Target, a DUF7041 domain-containing protein from Entelegynae (possibly just one domain of it): MEEVSEVKIPAFTPSDPSMWFTMLESTFEIAVPKPITTFRTKYNHCFVSLPSETAMSVRDIIISPEKTDPYAQLKSEIISRCGENKTQELLVGEQHLDR

Starting nanobody: QVQLVESGGGLVQAGGSLRLSCAASGYTSSILVYGWFRQAPGKEREGVAAMISHLDLPLYADSVKGRFTISRDKGKNTVYLQMDSLKPEDTATYYCAAFTSLGGDEPYDQWGQGTQVTVSS

The predicted pose of the binder on its target:
Amino acid sequence: MEEVSEVKIPAFTPSDPSMWFTMLESTFEIAVPKPITTFRTKYNHCFVSLPSETAMSVRDIIISPEKTDPYAQLKSEIISRCGENKTQELLVGEQHLDR
Amino acid sequence: QVQLVESGGGLVQAGGSLRLSCAASGYTSSILVYGWFRQAPGKEREGVAAMISHLDLPLYADSVKGRFTISRDKGKNTVYLQMDSLKPEDTATYYCAAFTSLGGDEPYDQWGQGTQVTVSS
Repeated sequence: MEEVSEVKIPAFTPSDPSMWFTMLESTFEIAVPKPITTFRTKYNHCFVSLPSETAMSVRDIIISPEKTDPYAQLKSEIISRCGENKTQELLVGEQHLDR
Repeated sequence: QVQLVESGGGLVQAGGSLRLSCAASGYTSSILVYGWFRQAPGKEREGVAAMISHLDLPLYADSVKGRFTISRDKGKNTVYLQMDSLKPEDTATYYCAAFTSLGGDEPYDQWGQGTQVTVSS
């Protein structure tokens, strides 16, 4: 029997990347026929789900990823860089709405 | 397994142009990212450009942005690096690399043998 993942990757959510990674990693845990555990496979699924703007925001680590765990690096930098934008967007939005 | 073969290196005067090619063969559908790297003598290898396969999205290091262009011919499984406005500091051995879905120990797991680019002043 061919090993085919029954994975429904949720669409990337730039406004809450930490939650997206939580959902992604839950999807890895329940994958059929077995959980997805290798950093290479995790990287593959994360990578193909990224929109171009997000990929560009982390271009430096895509060009030159670290040797030990490129998935962990990619996850950390996406959360950090997109998390800053989320906080700034929320503060700006509150100012416009709250007079 | 993937094999990568670079070509197009040579000697060029400052301000000139050169086009590098990287022909990929084997299990090329496994390639997530094509990368171009360079290494000058006594320096660490550095990434200069990449192409994200599924997005056809070029990415560039700041040092070459605006001067180098990466492109791909999907029919020939070949990526190109067009290098314009070349400077003596671009002198290096240039390597094509692939980050494949089947790699193990290192992120870019497939590498070409390199092609020399020398930019004279």

The site was a mostly helical surface of the target. It offered hydrophobic side chains (Phe39, Tyr43, Phe47, Val48, Met56, Ile62, Ile63), polar ones (Arg40, Asn44, Ser52, Arg59) and loops around Pro51 and Pro65. Numbering runs sequentially along each chain and follows no antibody scheme. Every structure and binding effect here was computed, and none was measured. Each round mutated the best design so far, which I call the parent.

The first round put serine in place of Glu106 in CDR3, whose backbone hydrogen-bonded to the target's Arg40. Carrying serine, the binder was predicted to bind about as well as the parent, and the mutation was dropped. The hydrogen bond survived, as one might expect of a bond that uses only the main chain.

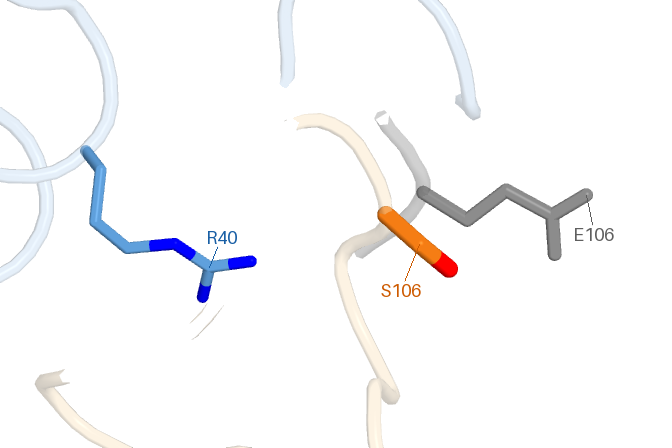
Serine (orange) in place of Glu106 (gray), with the target's Arg40 (blue). Each close-up shows one of several predicted models, with close polar atoms joined by dashes; only those that persist from model to model count as bonds in the text.

Next came serine in place of the neighboring Asp105, which only grazed the target's Lys67. This left predicted binding much as it was, so the parent stayed. Serine merely brushed target Phe39 and Lys67, suggesting that the negative charge had contributed little.

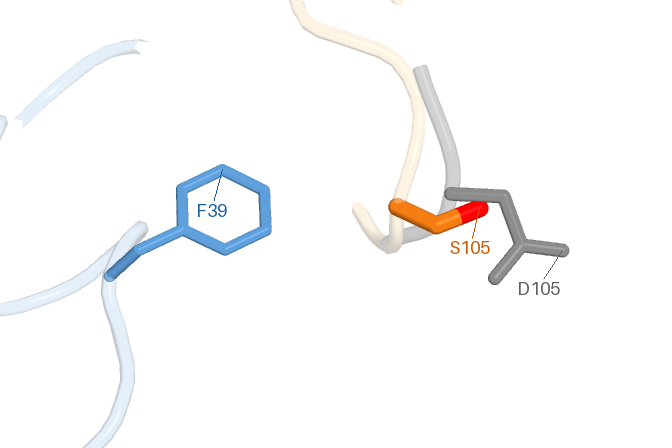
Serine in place of Asp105, with target Phe39.

Round three combined leucine in place of His54 (CDR2) with lysine in place of Ser101 (CDR3). The histidine lay against target Phe47 and Val48 and hydrogen-bonded to the Val48 backbone, while the serine's backbone bonded to target Asn44. Predicted binding was diminished, and the pair was discarded. Leucine kept only the Val48 packing, and lysine made just glancing contacts. Leucine's side chain cannot hydrogen-bond, a plausible cost, though the two mutations were not separated here.

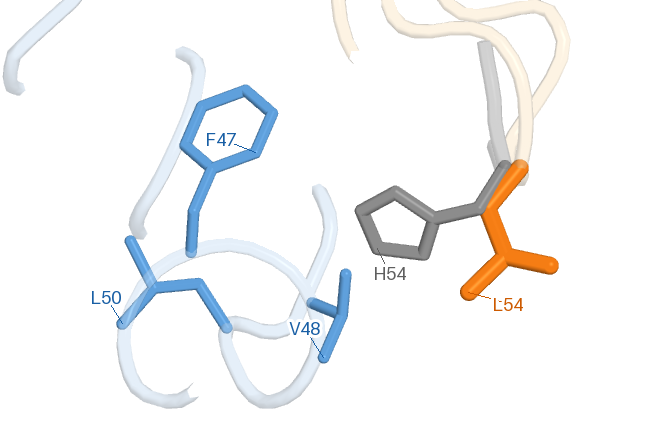
Leucine in place of His54, with target Phe47, Val48 and Leu50.

Round four put alanine in place of Val33 (CDR1) and asparagine in place of Phe99 (CDR3). The valine touched target Phe47 and Ile62, and the phenylalanine rested on target Arg40, Tyr43 and Pro65. With both, the binder improved on the parent in predicted binding and became the new parent.

Ala33 still touched target Phe47, and Asn99 hydrogen-bonded to target Arg40. Elsewhere, the binder's Leu32 reached target Val48, its His54 gained a bond to the backbone of target Leu50, and its Leu55 met target Pro51, although CDR3 lost some backbone bonds. The smaller side chains may have let the loops settle differently, but neither can take the credit alone.

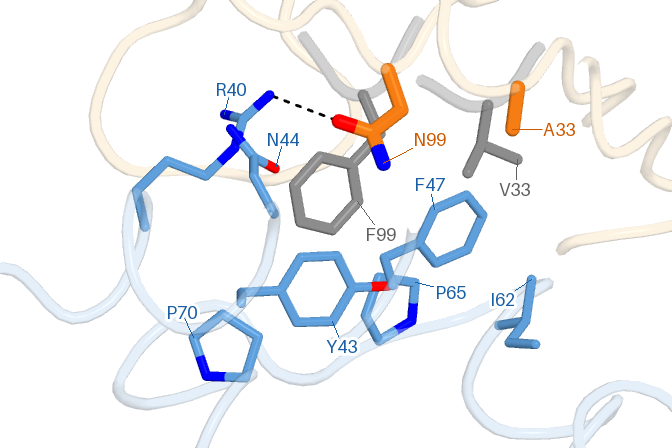
Asparagine in place of Phe99 and alanine in place of Val33, with target Arg40, Tyr43, Phe47 and Ile62.

Round five tried glutamate in place of His54, now bonded to the backbone of target Val48 and Leu50, and leucine in place of Asn99, the partner of target Arg40. The effect was to weaken predicted binding sharply, and both were dropped. No reliable bound structure emerged. Glutamate cannot normally donate a hydrogen bond as histidine can, which could matter beside backbone carbonyls, but leucine may share the blame.

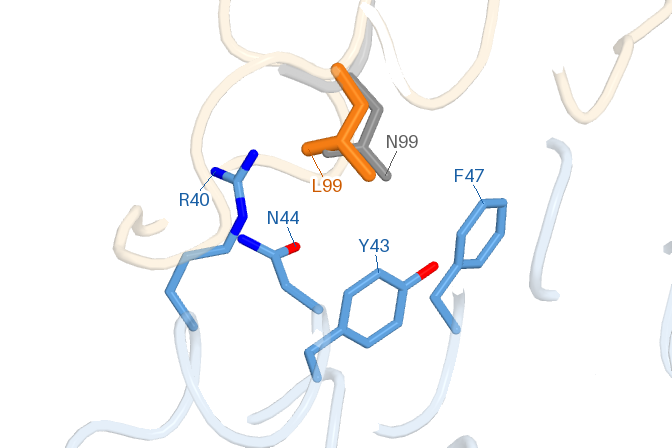
Leucine in place of Asn99, laid onto the parent's pose, with target Arg40, Tyr43, Asn44 and Phe47.

Round six used methionine in place of Ala50 (CDR2), in light contact with target Ile63, and tryptophan in place of Asp109 (CDR3), which formed a salt bridge with target Arg40. Predicted binding was greatly diminished, so the parent stood. The variant could not be placed on the target with confidence. Added bulk at either position, or the missing charge pair, might have been responsible.

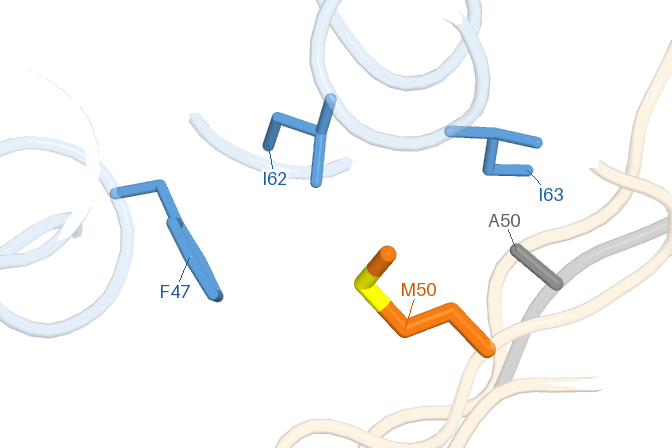
Methionine in place of Ala50, with target Phe47, Ile62 and Ile63.

Round seven made a single mutation, methionine in place of Asn99, the residue hydrogen-bonded to target Arg40. Carrying it, the binder was predicted to bind better than the parent, and it took over that role.

Met99 packed against target Tyr43 and Phe47. The binder's Ser101 recovered its backbone bond to target Asn44, while its Gly104 lost one to target Arg40. A flexible, nonpolar side chain can mold itself to aromatic rings, and that was probably worth more than asparagine's hydrogen bond. Hydrophobicity alone may not suffice, since both the phenylalanine and leucine versions had done less well, albeit alongside other differences.

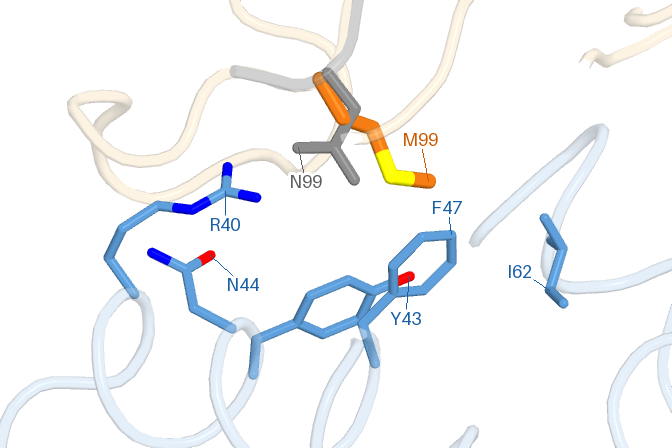
Methionine in place of Asn99, with target Arg40, Tyr43 and Phe47.

Round eight put valine in place of Leu57, a CDR2 residue lying against target Ser52 and Met56. This weakened predicted binding considerably, and leucine stayed. Valine touched Ser52 but no longer Met56, and the binder's Ile52 came off target Ile62. Valine is shorter and branches closer to the backbone, so it apparently lacked the reach for this patch.

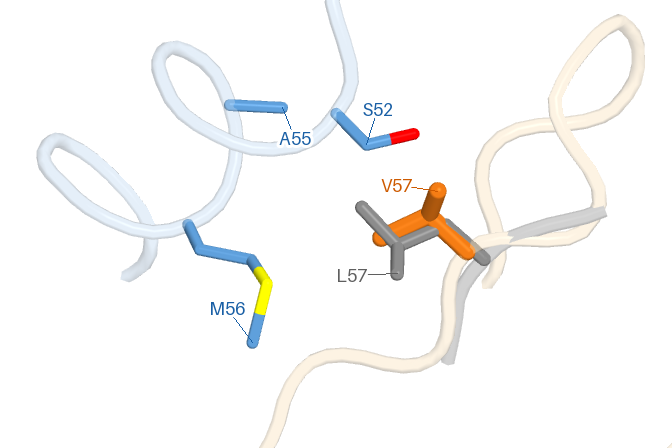
Valine in place of Leu57, with target Ser52, Ala55 and Met56.

Round nine paired methionine in place of Leu59 (CDR2) with histidine in place of Ser101. The leucine sat among target Met56, Arg59, Ile62 and Ile63, and the serine's backbone bonded to target Asn44. Modelled binding fell steeply, and neither was kept. Both positions held their contacts, and methionine even added target Ala55. However, the binder's Ile52, His54 and Leu55 lost contacts with target Ile62, Leu50 and Pro51, respectively. The longer side chain may have nudged CDR2 out of place, though histidine cannot be ruled out.

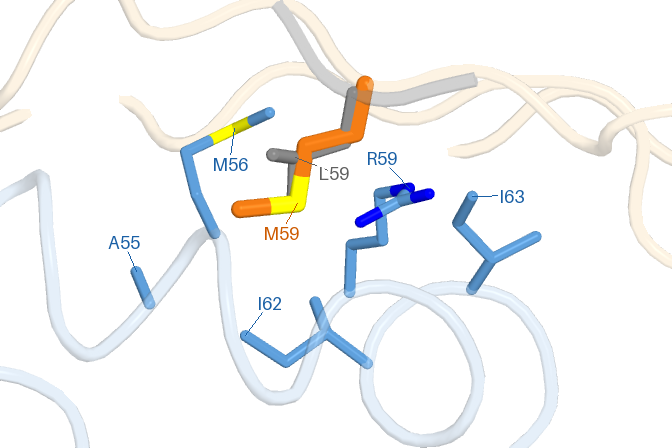
Methionine in place of Leu59, with target Ala55, Met56, Arg59, Ile62 and Ile63.

Round ten put asparagine in place of Thr100 and valine in place of Gly104, CDR3 residues that only skimmed the target near Arg40. The binder carrying both was essentially unchanged in predicted binding, and the parent was retained. Asn100 made a backbone bond to target Arg40 while Val104 remained peripheral, so an extra hydrogen bond brought no evident net gain.

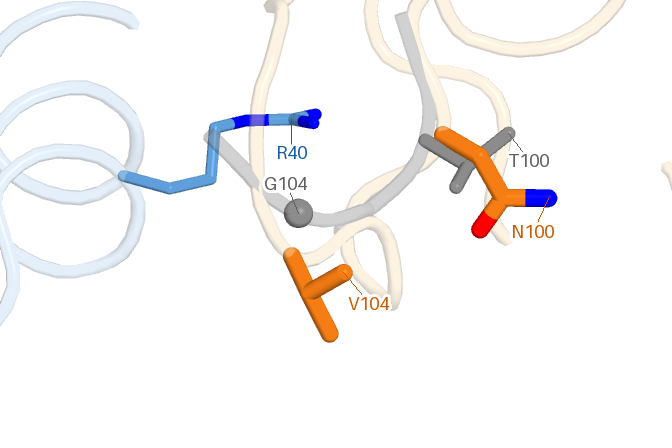
Asparagine in place of Thr100 and valine in place of Gly104, with target Arg40.

Round eleven tried asparagine in place of Leu57, which covered target Ser52 and Met56. Its predicted effect was to weaken binding drastically, and it was rejected. The modelling gave no dependable complex. Asparagine is roughly leucine-sized but polar, whereas valine was nonpolar but short, so the position seemed to need both length and hydrophobicity.

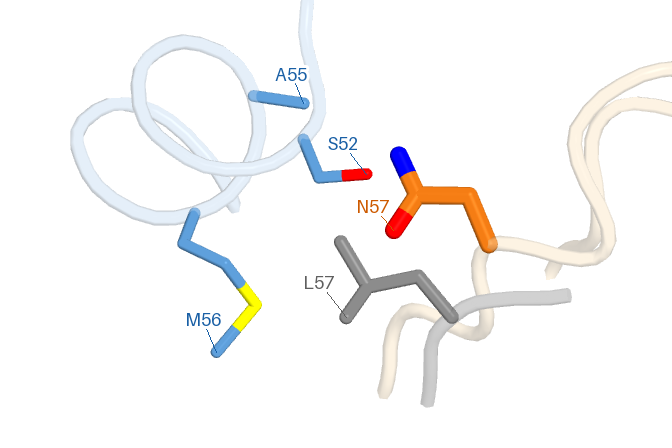
Asparagine in place of Leu57, with target Ser52, Ala55 and Met56.

Round twelve combined glycine in place of His54, which held the backbone of target Val48 and Leu50, with asparagine in place of Met99, which lay on target Tyr43 and Phe47. Predicted binding was severely diminished, leaving the parent in place. Gly54 made no stable contact, and Asn99 bonded to target Arg40 and Asn44 and touched Phe47, but lost Tyr43. Round seven had already favored methionine over asparagine, and removing histidine's hydrogen bonds probably deepened the loss.

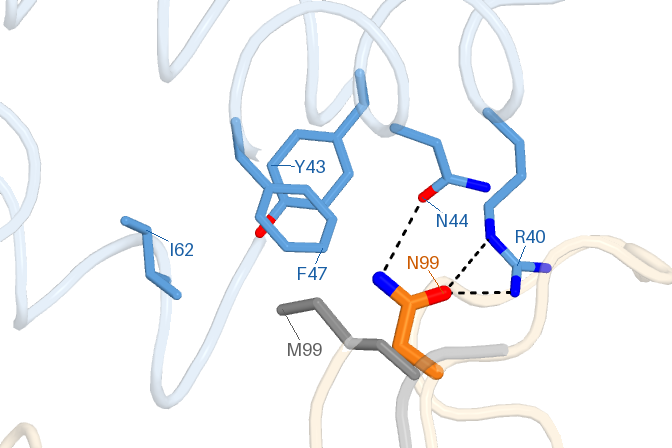
Asparagine in place of Met99, with target Arg40, Tyr43, Asn44 and Phe47.

Round thirteen put threonine in place of Ile52, the CDR2 residue bridging target Phe47 and Ile62. Carrying threonine, the binder was predicted to be badly impaired against the parent, so isoleucine stayed. There was no trustworthy pose to inspect. Threonine keeps the branched shape but is smaller and carries a hydroxyl, likely a poor match for two greasy neighbors.

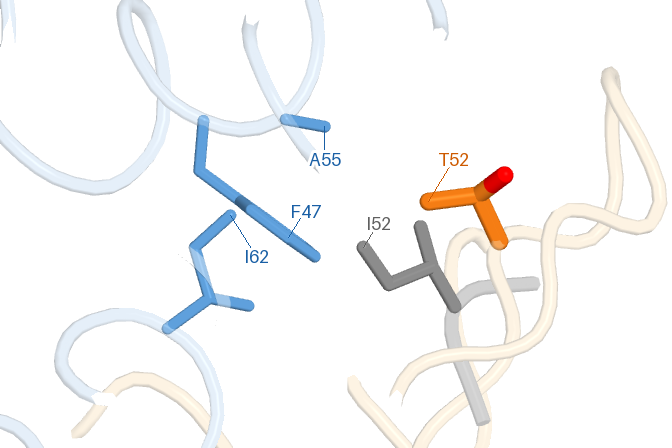
Threonine in place of Ile52, with target Phe47, Ala55 and Ile62.

Round fourteen tested aspartate in place of Ser101, whose backbone bonded to target Asn44. This left computed binding about where it was, and the parent carried on. Aspartate only brushed Asn44, which suggested that the hydrogen bond was dispensable.

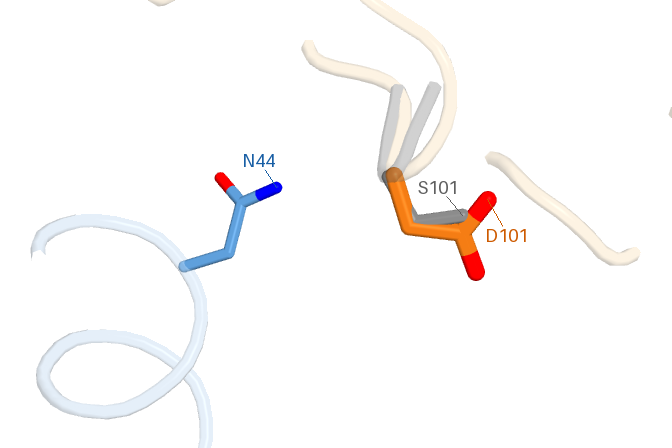
Aspartate in place of Ser101, with target Asn44.

Round fifteen put alanine in place of Leu102, a CDR3 residue with no persistent target contact. Predicted binding was preserved, and the parent did not change. Alanine made no lasting contact either, consistent with a position outside the interface.

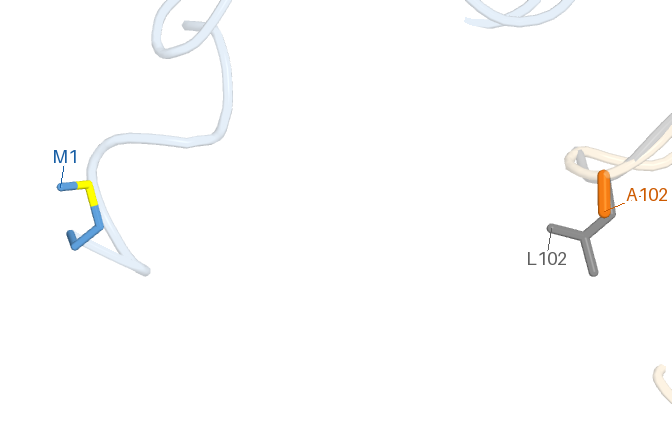
Alanine in place of Leu102, with target Met1.

Round sixteen brought phenylalanine in place of Leu55, which touched target Pro51, and histidine in place of Pro107 (CDR3). The proline nestled among target Phe39, Tyr43, Pro65 and Pro70, with its backbone bonded to Arg40. With these two, the binder was predicted to bind far more weakly than the parent, and both were discarded. No convincing binding mode was found. Histidine would be larger and more polar in that pocket and would lack proline's rigidity, but phenylalanine's bulk could also have been at fault.

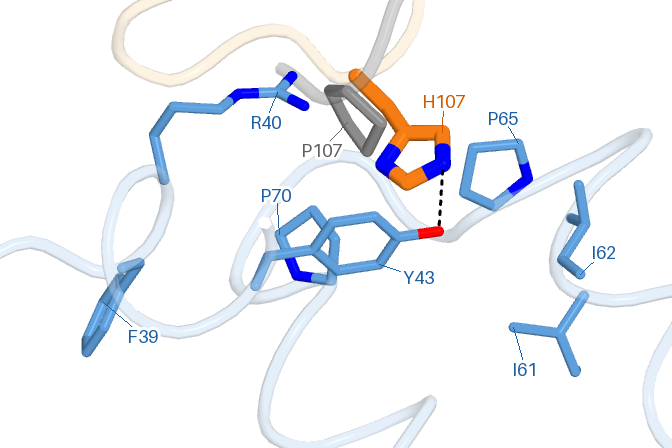
Histidine in place of Pro107, with target Phe39, Arg40, Tyr43, Pro65 and Pro70.

Round seventeen tried lysine alone in place of Ser101, the backbone partner of target Asn44. It left predicted binding roughly as it was and was not adopted. The backbone bond persisted. With either charge tolerated here, the loss in round three more likely came from leucine at 54, although that round had a different parent.

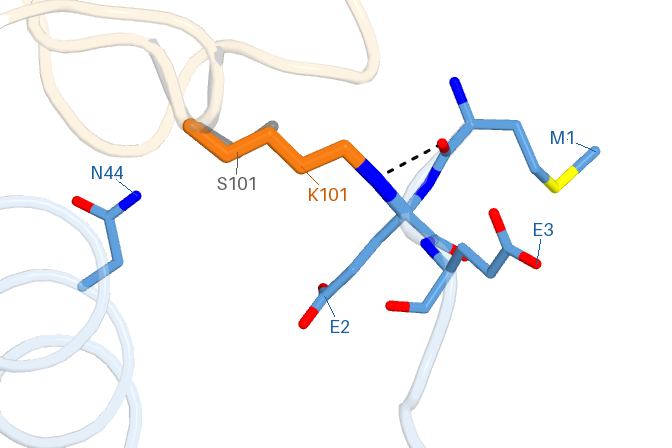
Lysine in place of Ser101, with target Met1, Glu2, Glu3 and Asn44.

Round eighteen combined asparagine in place of Met99, seated on target Tyr43 and Phe47, with glutamate in place of Gly103 (CDR3), which grazed target Arg40. Predicted binding was much diminished, and the parent was kept. Asn99 bonded to target Asn44 without the aromatic packing, and Glu103 lay against target Val4 and Thr41, forming no salt bridge with Arg40. The binder's Leu32 also left target Phe47. Losing methionine probably explained part of the drop, and glutamate may have added to it.

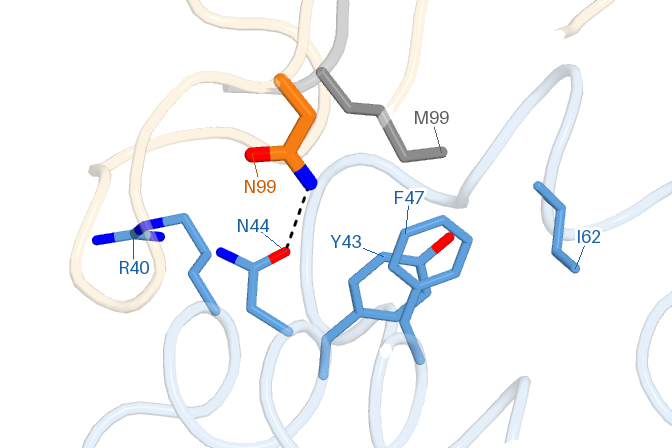
Asparagine in place of Met99, with target Arg40, Tyr43, Asn44 and Phe47.

The best design was the one from round seven, with alanine in place of Val33 and methionine in place of Phe99. It was predicted to bind far better than the start, with moderate confidence in the modelled interface.

Final nanobody: QVQLVESGGGLVQAGGSLRLSCAASGYTSSILAYGWFRQAPGKEREGVAAMISHLDLPLYADSVKGRFTISRDKGKNTVYLQMDSLKPEDTATYYCAAMTSLGGDEPYDQWGQGTQVTVSS

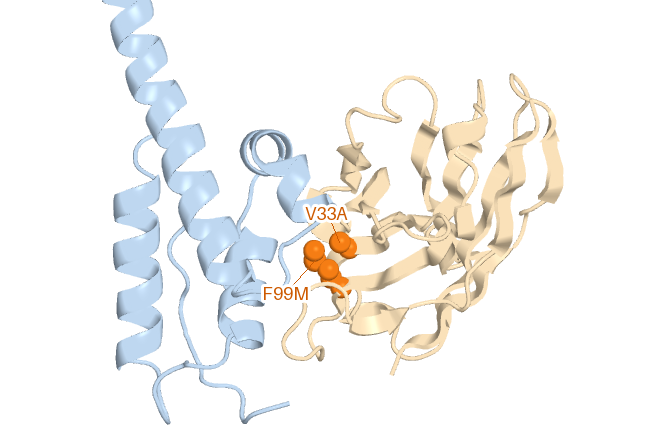
The final complex, with the target pale blue, the binder pale orange and the side chains that differ from the start as orange spheres.

For this target, the predictions favored well-fitted nonpolar side chains along the helical face. On the binder, that meant isoleucine at 52 between target Phe47 and Ile62, leucine at 57 reaching target Met56, and methionine at 99 on target Tyr43 and Phe47. Alanine at 33 belonged to the favored combination but was never tested alone.

Evidence from paired mutations also favored keeping the binder's His54 for its bonds to the target backbone, Leu59 against target Met56 and Ile63, Pro107 in its pocket, and Asp109 opposite target Arg40. Binder positions 100 to 102 and 104 to 106 tolerated substitutions without a predicted gain. The things to avoid were shorter or polar residues at 52 and 57, trading Met99's packing for hydrogen bonds and, more tentatively, extra bulk at 50, 55 or 107.